Designing a minibinder against ribosomal protein uS10

The target is eukaryotic uS10, a protein of the small ribosomal subunit.

Target sequence: MSAPPIKPTKTAETEGEVIHRIRITLTSRNVQAVEKVCAELKNKALDKNLKVSGPVRMPTKILKLLVRKSPCGEGTNTYDRFQMRIHKRVLDLHSPSEVVRQLTNISIDAGVDVEVIIAN

Starting binder, 69 residues: GDYEMEEEDMDLVVVKFWMEEVIERIEKYERELREGKGDEEEIRYKIRNLRRILENLKELYEELKREEQ

Predicted complex (target, then binder):
Amino acid sequence: MSAPPIKPTKTAETEGEVIHRIRITLTSRNVQAVEKVCAELKNKALDKNLKVSGPVRMPTKILKLLVRKSPCGEGTNTYDRFQMRIHKRVLDLHSPSEVVRQLTNISIDAGVDVEVIIAN
Amino acid sequence: GDYEMEEEDMDLVVVKFWMEEVIERIEKYERELREGKGDEEEIRYKIRNLRRILENLKELYEELKREEQ
Repeated sequence: MSAPPIKPTKTAETEGEVIHRIRITLTSRNVQAVEKVCAELKNKALDKNLKVSGPVRMPTKILKLLVRKSPCGEGTNTYDRFQMRIHKRVLDLHSPSEVVRQLTNISIDAGVDVEVIIAN
Repeated sequence: GDYEMEEEDMDLVVVKFWMEEVIERIEKYERELREGKGDEEEIRYKIRNLRRILENLKELYEELKREEQ
């Protein structure tokens, strides 16, 4: 004799879900690309009826690289100066982790970095 | 040395983006060399320095990636 297993196999839309505060950070050298991905993520989150905060635009970080122009060490110290701009946007979601996994399975444009942190 | 890079905030993402930036600049200079634009010896020197920087960035990237675990 075996007892039937207890399983919540019904599709109960009112069952308690663990809602996490989730922070998605998008970073890119290309401002247009980061804005596009950010908008797509926000729209998808809103389609799933998630509470969404942001995007927060972080100040653009400018990083510099100096490269010597000539191998000659005889009194010429001239350098090329290169810059890279880093654009960062932060979205906060209130969502179960499974839903976030679904959102992050979307295609991300090349050159945009996505970081997801569960911020309880 | 032959180059200086800001080392603050050299996390995995920044290193990845620097590698991308350096690759694009190498490609630009290689095109300029093929087109005969500018001082050939200066362009070759810049390319050599950028390739060295790229190698160092790749090593740093792999080191940081291991630490992420």

The site is a sheet surface and its neighbouring loops. The target's L63, L65, V67, F82, M84 and I86 form a hydrophobic face, bordered by charged residues including R29, K61, K69, D80 and D113. The binder meets it with a short strand and two helices.

All structures and effects here come from computational prediction of the interface, not from measurement. Each mutant is made from and compared with the baseline, the leading design at that point.

1. Q: Binder E21, in the first helix, forms a salt bridge with target R29. What does E21→F do? A: Predicted affinity is higher, and this mutant becomes the baseline. The ring lies against target F82 and M84, although binder R25 loses touch with F82. Covering hydrophobic surface probably outweighs the lost charge pair.

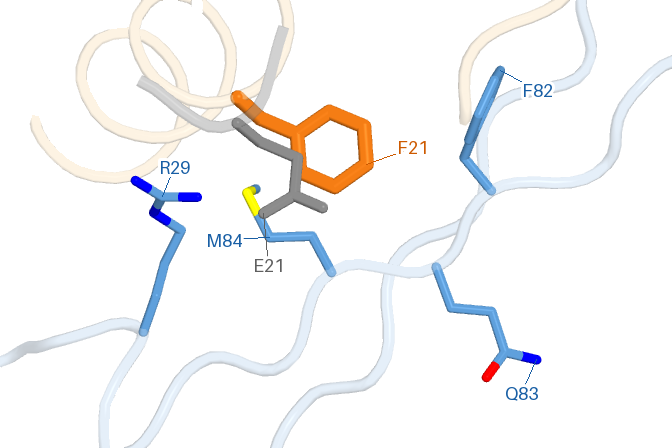
E21→F near target R29, F82 and M84, with the old side chain gray, the new one orange and target residues blue. Here and below, any dashes link polar atoms that lie close in one sampled model; the text goes by what most predictions agree on, which may be fewer bonds.

2. Q: Binder W18 rests on target L63, K64, L65 and M84, while N49, in the second helix, hydrogen-bonds to target R68's backbone. How does W18→F + N49→K fare? A: It is a poorer predicted binder and is set aside. F18 keeps only L65 and M84, K49 leans on target V67 without the hydrogen bond, and binder E6 loses its backbone pairing with target K64. Either edit could be responsible.

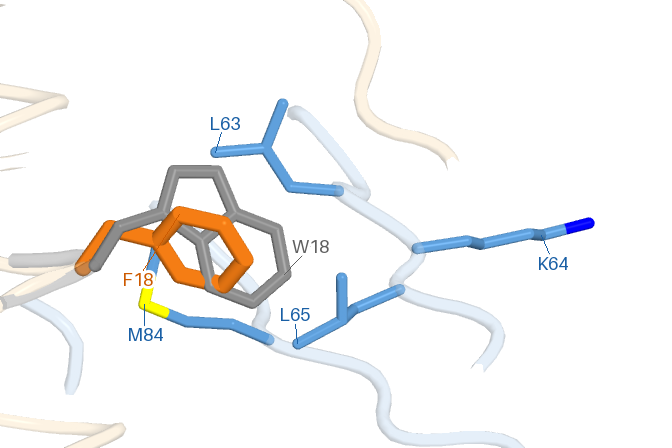
W18→F with target L63, K64, L65 and M84.

3. Q: Binder V14, in the first helix, touches target L63. What follows from V14→E? A: A predicted loss, so valine stays. E14 contacts target L63 and I86 and bridges to K61, but binder D9 loses its own bridge to that lysine. The likely cost is placing a charge against hydrophobic residues merely to exchange salt bridges.

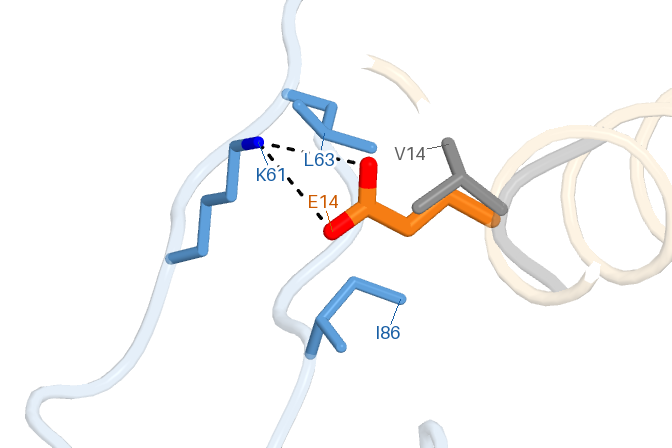
V14→E with target K61, L63 and I86.

4. Q: Binder F17 sits among target T27, S28, R29, M84 and I86. What is the effect of F17→H? A: The modelled interface deteriorates sharply, and F17 is retained. Histidine keeps most of these neighbours and hydrogen-bonds to T27, but no longer reaches R29. A smaller, more polar ring is probably a poor partner for M84 and I86.

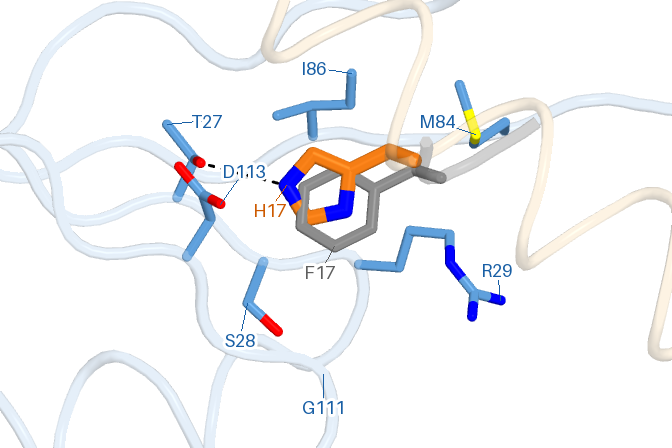
F17→H with target T27, S28, R29, M84 and I86.

5. Q: Binder Y45, in the second helix, lies along target R68, K69, S70 and P71. What happens with Y45→N? A: The edit is predicted to boost binding and joins the baseline. Asparagine gives up the ring's broad contact and hydrogen-bonds to target K69's backbone. This loop's exposed backbone may suit a compact polar partner better than a bulky ring.

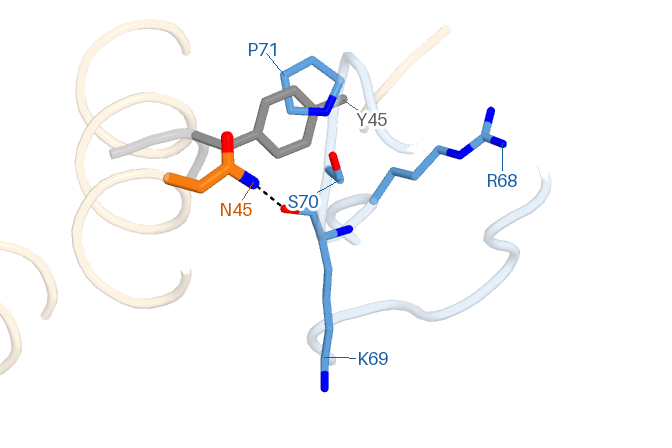
Y45→N with target R68, K69, S70 and P71.

6. Q: In the binder's first helix, V13 touches target D113, and F21 contacts target R29, F82, Q83 and M84. What comes of V13→L + F21→S? A: A large predicted loss; neither edit is kept. L13 adds target T27, while S21 retains only R29. Binder N45, K46 and N49 also lose contacts. Removing the ring is a plausible cause, but this pair alone cannot establish that.

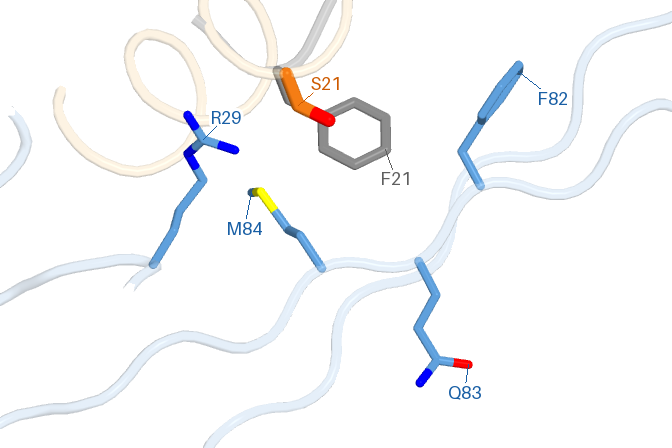
F21→S with target R29, F82, Q83 and M84.

7. Q: Binder E42, in the second helix, only grazes target K69. What does the charge reversal E42→R do? A: Predicted affinity is essentially unchanged, and the baseline stands. Arginine finds no lasting partner on the target, so this position seems too peripheral for its charge to matter much.

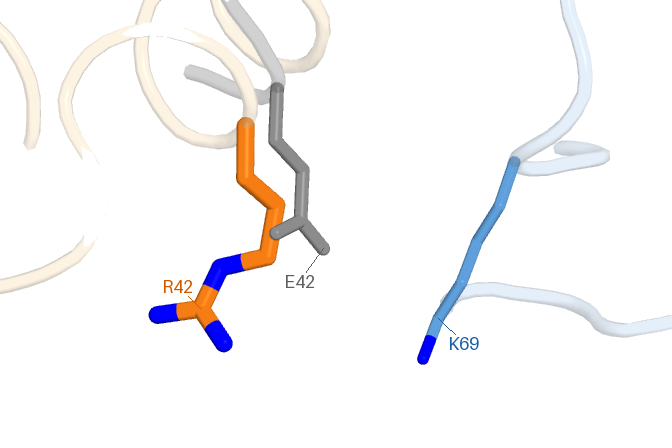
E42→R with target K69.

8. Q: Binder V13 touches target D113. How does V13→L perform alone? A: The modelled interface is about as good as before, and valine stays. Leucine adds target T27, while binder K16 loses its salt bridge to D113, perhaps an even trade. This points to F21→S as the main source of mutant 6's loss.

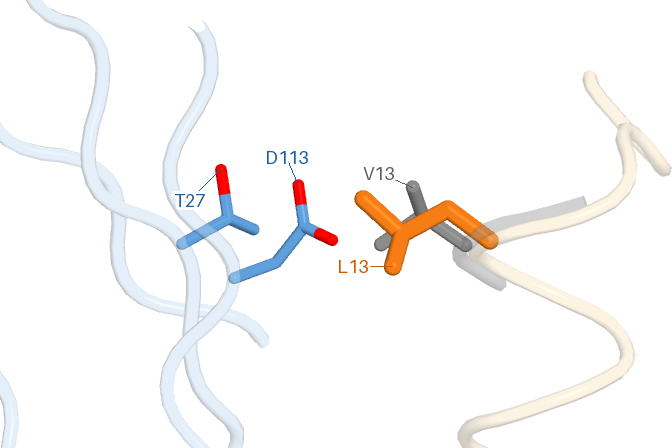
V13→L with target T27 and D113.

9. Q: Binder K46, in the second helix, forms a salt bridge with target D80. What results from K46→M? A: This is a better predicted binder and the new baseline. Methionine settles against target V67, K69, D80 and F82, and binder Y29 gains a hydrogen bond to D80. A flexible, uncharged chain probably suits V67 and F82 better than lysine does.

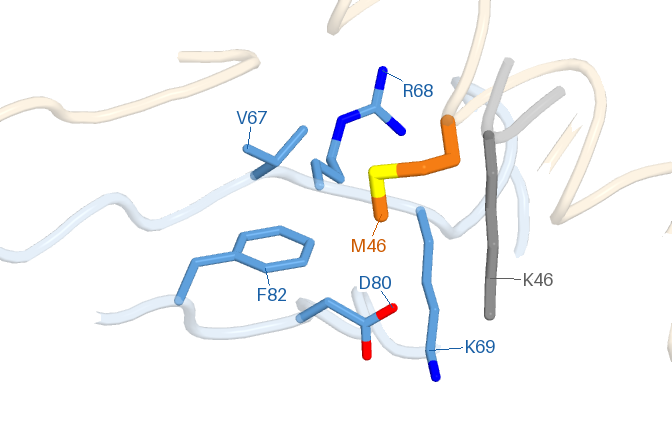
K46→M with target V67, K69, D80 and F82.

10. Q: Binder V14 now only brushes target L63 and M84. What does V14→E do in this setting? A: It is predicted to diminish binding and is dropped. E14 again displaces binder D9's salt bridge to target K61, and binder E6 loses contacts with target L63 and K64. Even a lightly engaged valine seems preferable to an acid that disturbs its neighbours.

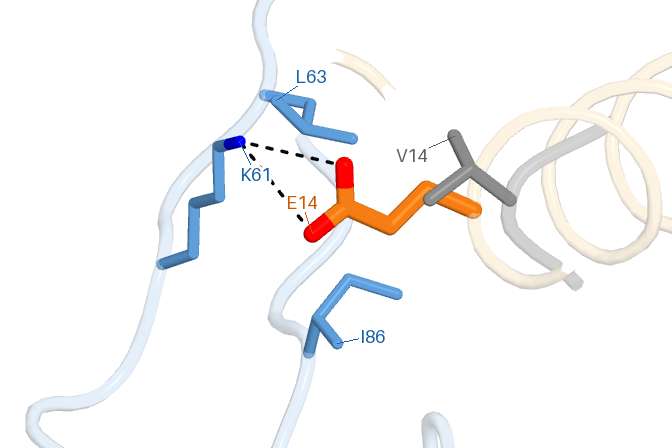
V14→E with target K61, L63 and I86.

11. Q: Binder E4, in the strand, pairs backbone to backbone with target L66. Does E4→Q matter? A: Predicted binding holds level, so E4 remains. Glutamine makes the same hydrogen bond, as expected for a contact that does not use the side chain.

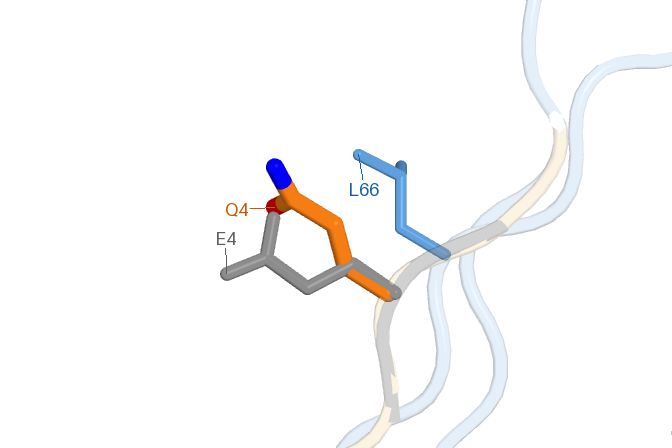
E4→Q with target L66.

12. Q: Binder N45 hydrogen-bonds to the backbone of target K69 and S70, and binder I53, further along that helix, touches target L65 and V67. What about N45→E + I53→L? A: There is no clear predicted gain or loss, and neither edit is adopted. E45 trades the hydrogen bonds for a salt bridge with target R68, while L53 keeps only L65. Both may be tolerated, or their effects may cancel.

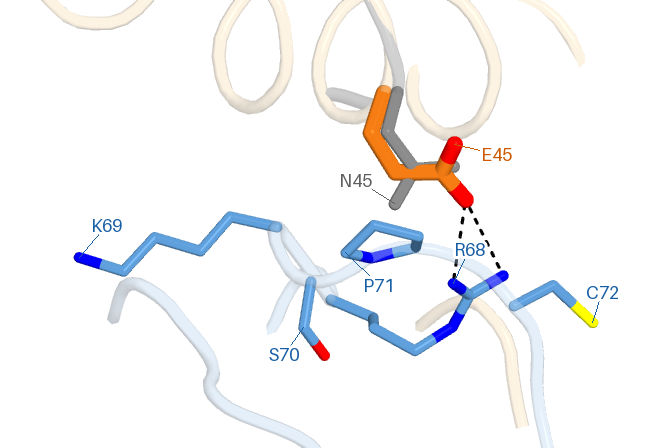
N45→E with target R68, K69, S70 and P71.

13. Q: Binder M46 contacts target V67, K69, D80 and F82. Where does M46→F lead? A: Predicted affinity is lower, so methionine stays. The ring keeps those neighbours and adds target R68, so the contacts do not explain the loss. A rigid ring may fit this space less comfortably than a flexible chain.

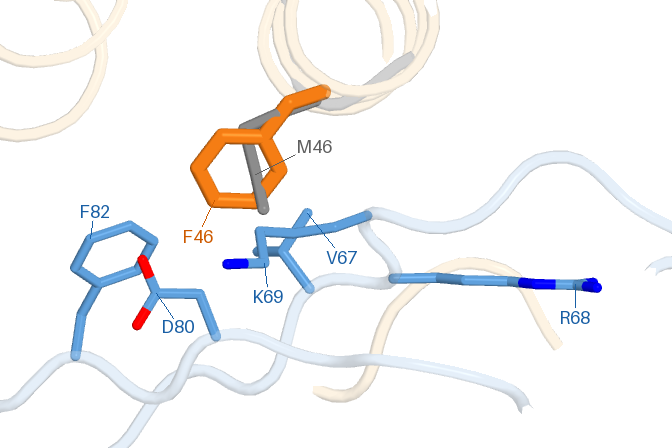
M46→F with target V67, R68, K69, D80 and F82.

14. Q: In the binder's second helix, E41 touches target P71 and lies near the like-charged target E74, while L50 just skims target V67. How does E41→D + L50→F fare? A: The modelled interface improves, and both edits enter the baseline. D41 makes no persistent target contact, while F50 reaches target L65, V67 and F82. Fuller hydrophobic packing, relief of charge repulsion, or both could explain the gain.

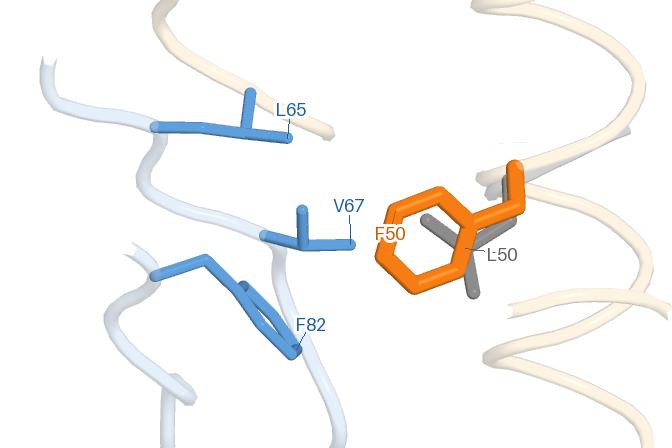
L50→F with target L65, V67 and F82.

15. Q: Binder E6, just past the strand, hydrogen-bonds to target K64's backbone, and binder F50 contacts target L65, V67 and F82. What is the result of E6→Q + F50→I? A: A poorer predicted binder, which is not carried forward. Q6 preserves the hydrogen bonds and adds target L63, whereas I50 scarcely reaches V67. Lost packing at position 50 is the likelier cause, though neither edit is tested alone.

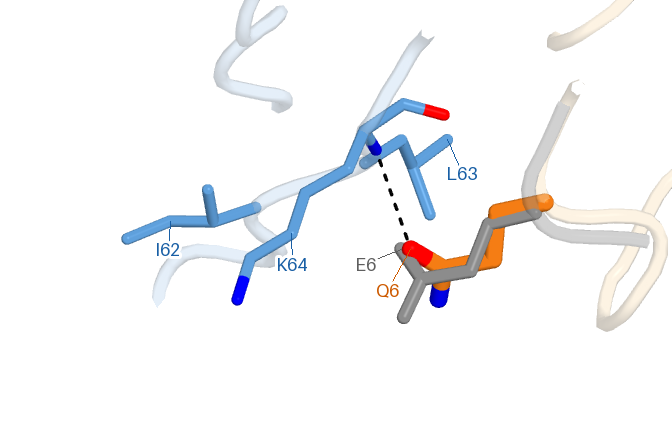
E6→Q with target I62, L63 and K64.

16. Q: Binder I53 rests against target L65. What does I53→S do? A: Predicted affinity is far lower, and isoleucine is kept. Serine makes no stable target contact, and binder N45 and N49 lose contacts with target R68 and V67, respectively. A hydrophobic side chain here probably helps seat the whole second helix.

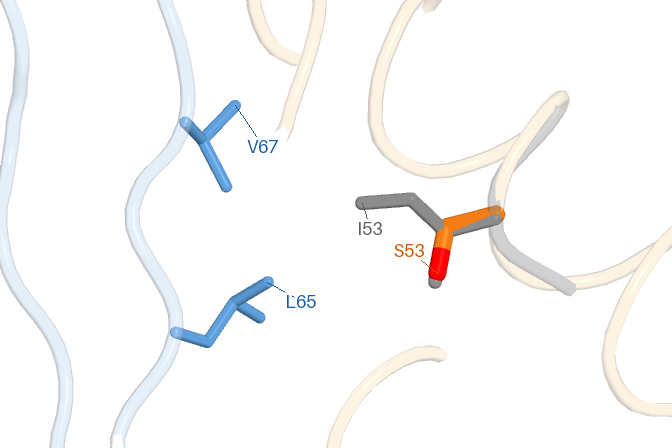
I53→S with target L65 and V67.

17. Q: Binder E24, in the first helix, forms a salt bridge with target R29. What changes with E24→D? A: The mutant is an equivalent predicted binder, and the baseline is unchanged. Aspartate keeps the bridge, suggesting that either acid can reach this flexible arginine.

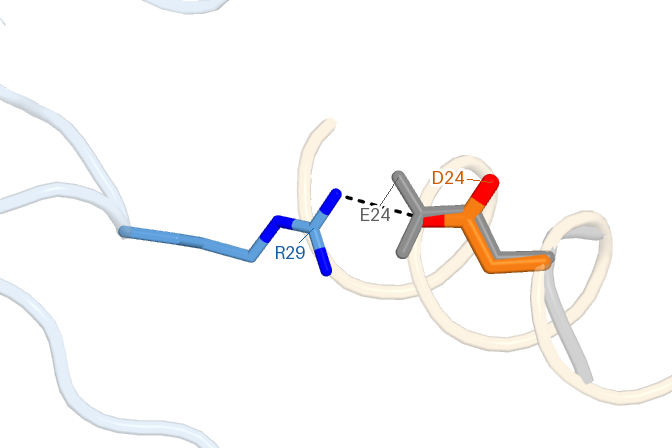
E24→D with target R29.

18. Q: Binder N49 touches target V67 and hydrogen-bonds to target R68's backbone. What is the effect of N49→V? A: Predicted affinity hardly moves, so N49 stays. Valine keeps the V67 contact without the hydrogen bond. That bond appears dispensable, or is offset by a more hydrophobic contact.

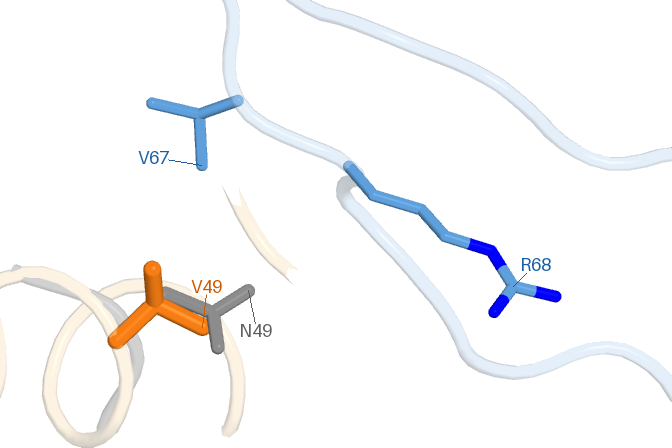
N49→V with target V67 and R68.

19. Q: Binder F21, within the first helix, lies against target F82. What follows from F21→P? A: The edit is predicted to diminish binding greatly and is discarded. Proline touches only target R29. Binder E24 loses its bridge to R29, and binder F50 loses target L65. Proline removes the aromatic contact and probably distorts the helix too.

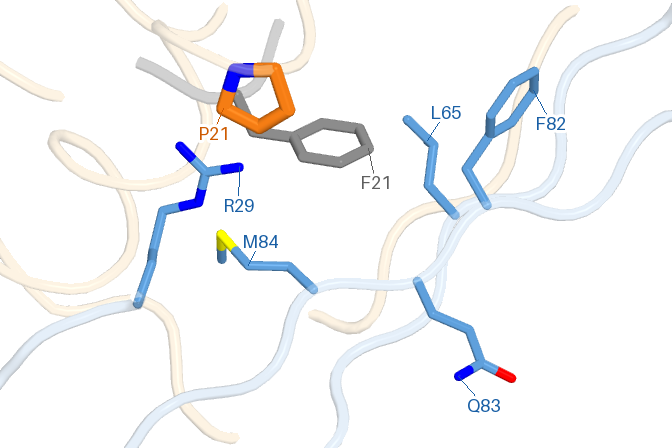
F21→P with target R29, L65, F82 and M84.

The best design overall is mutant 14, which carries E21→F + E41→D + Y45→N + K46→M + L50→F. It is a far better predicted binder than the starting design, and its interface is modelled with confidence.

Final sequence: GDYEMEEEDMDLVVVKFWMEFVIERIEKYERELREGKGDEDEIRNMIRNFRRILENLKELYEELKREEQ

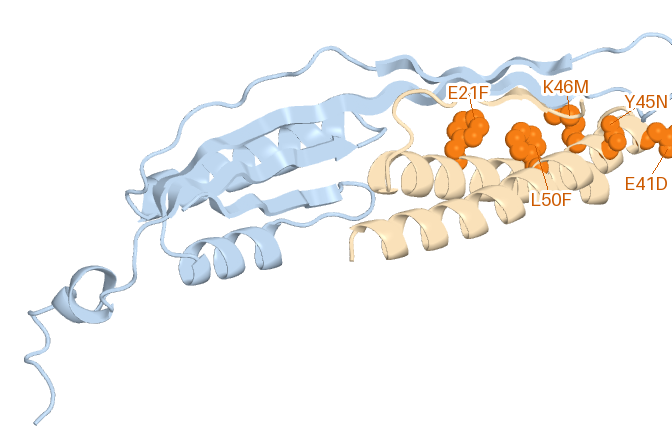
The final complex, with the target pale blue, the binder pale orange and side chains that differ from the start as orange spheres.

Against this target, the predictions favor thorough coverage of the hydrophobic face. In the binder's first helix, that means phenylalanine at 17, against target M84 and I86, and at 21, against F82. In the second, it means flexible methionine at 46 and a sizeable hydrophobic residue at 53, against target L65. Binder W18 and F50 also cover this face, though the evidence for each comes from paired edits.

Around the rim, the predictions favor asparagine over tyrosine at binder position 45, beside the backbone of target R68 to S70. The final model also keeps the binder's strand paired with the target's, along with salt bridges from binder D9 to target K61, binder K16 to target D113, and binder E20 and E24 to target R29. Binder positions 4, 13, 24, 42 and 49 tolerate the substitutions tried.

The predictions argue against an acid at binder position 14, histidine at 17, serine or proline at 21, phenylalanine at 46 and serine at 53. Beside this hydrophobic face, they favor a well-fitting nonpolar side chain even at the price of a salt bridge.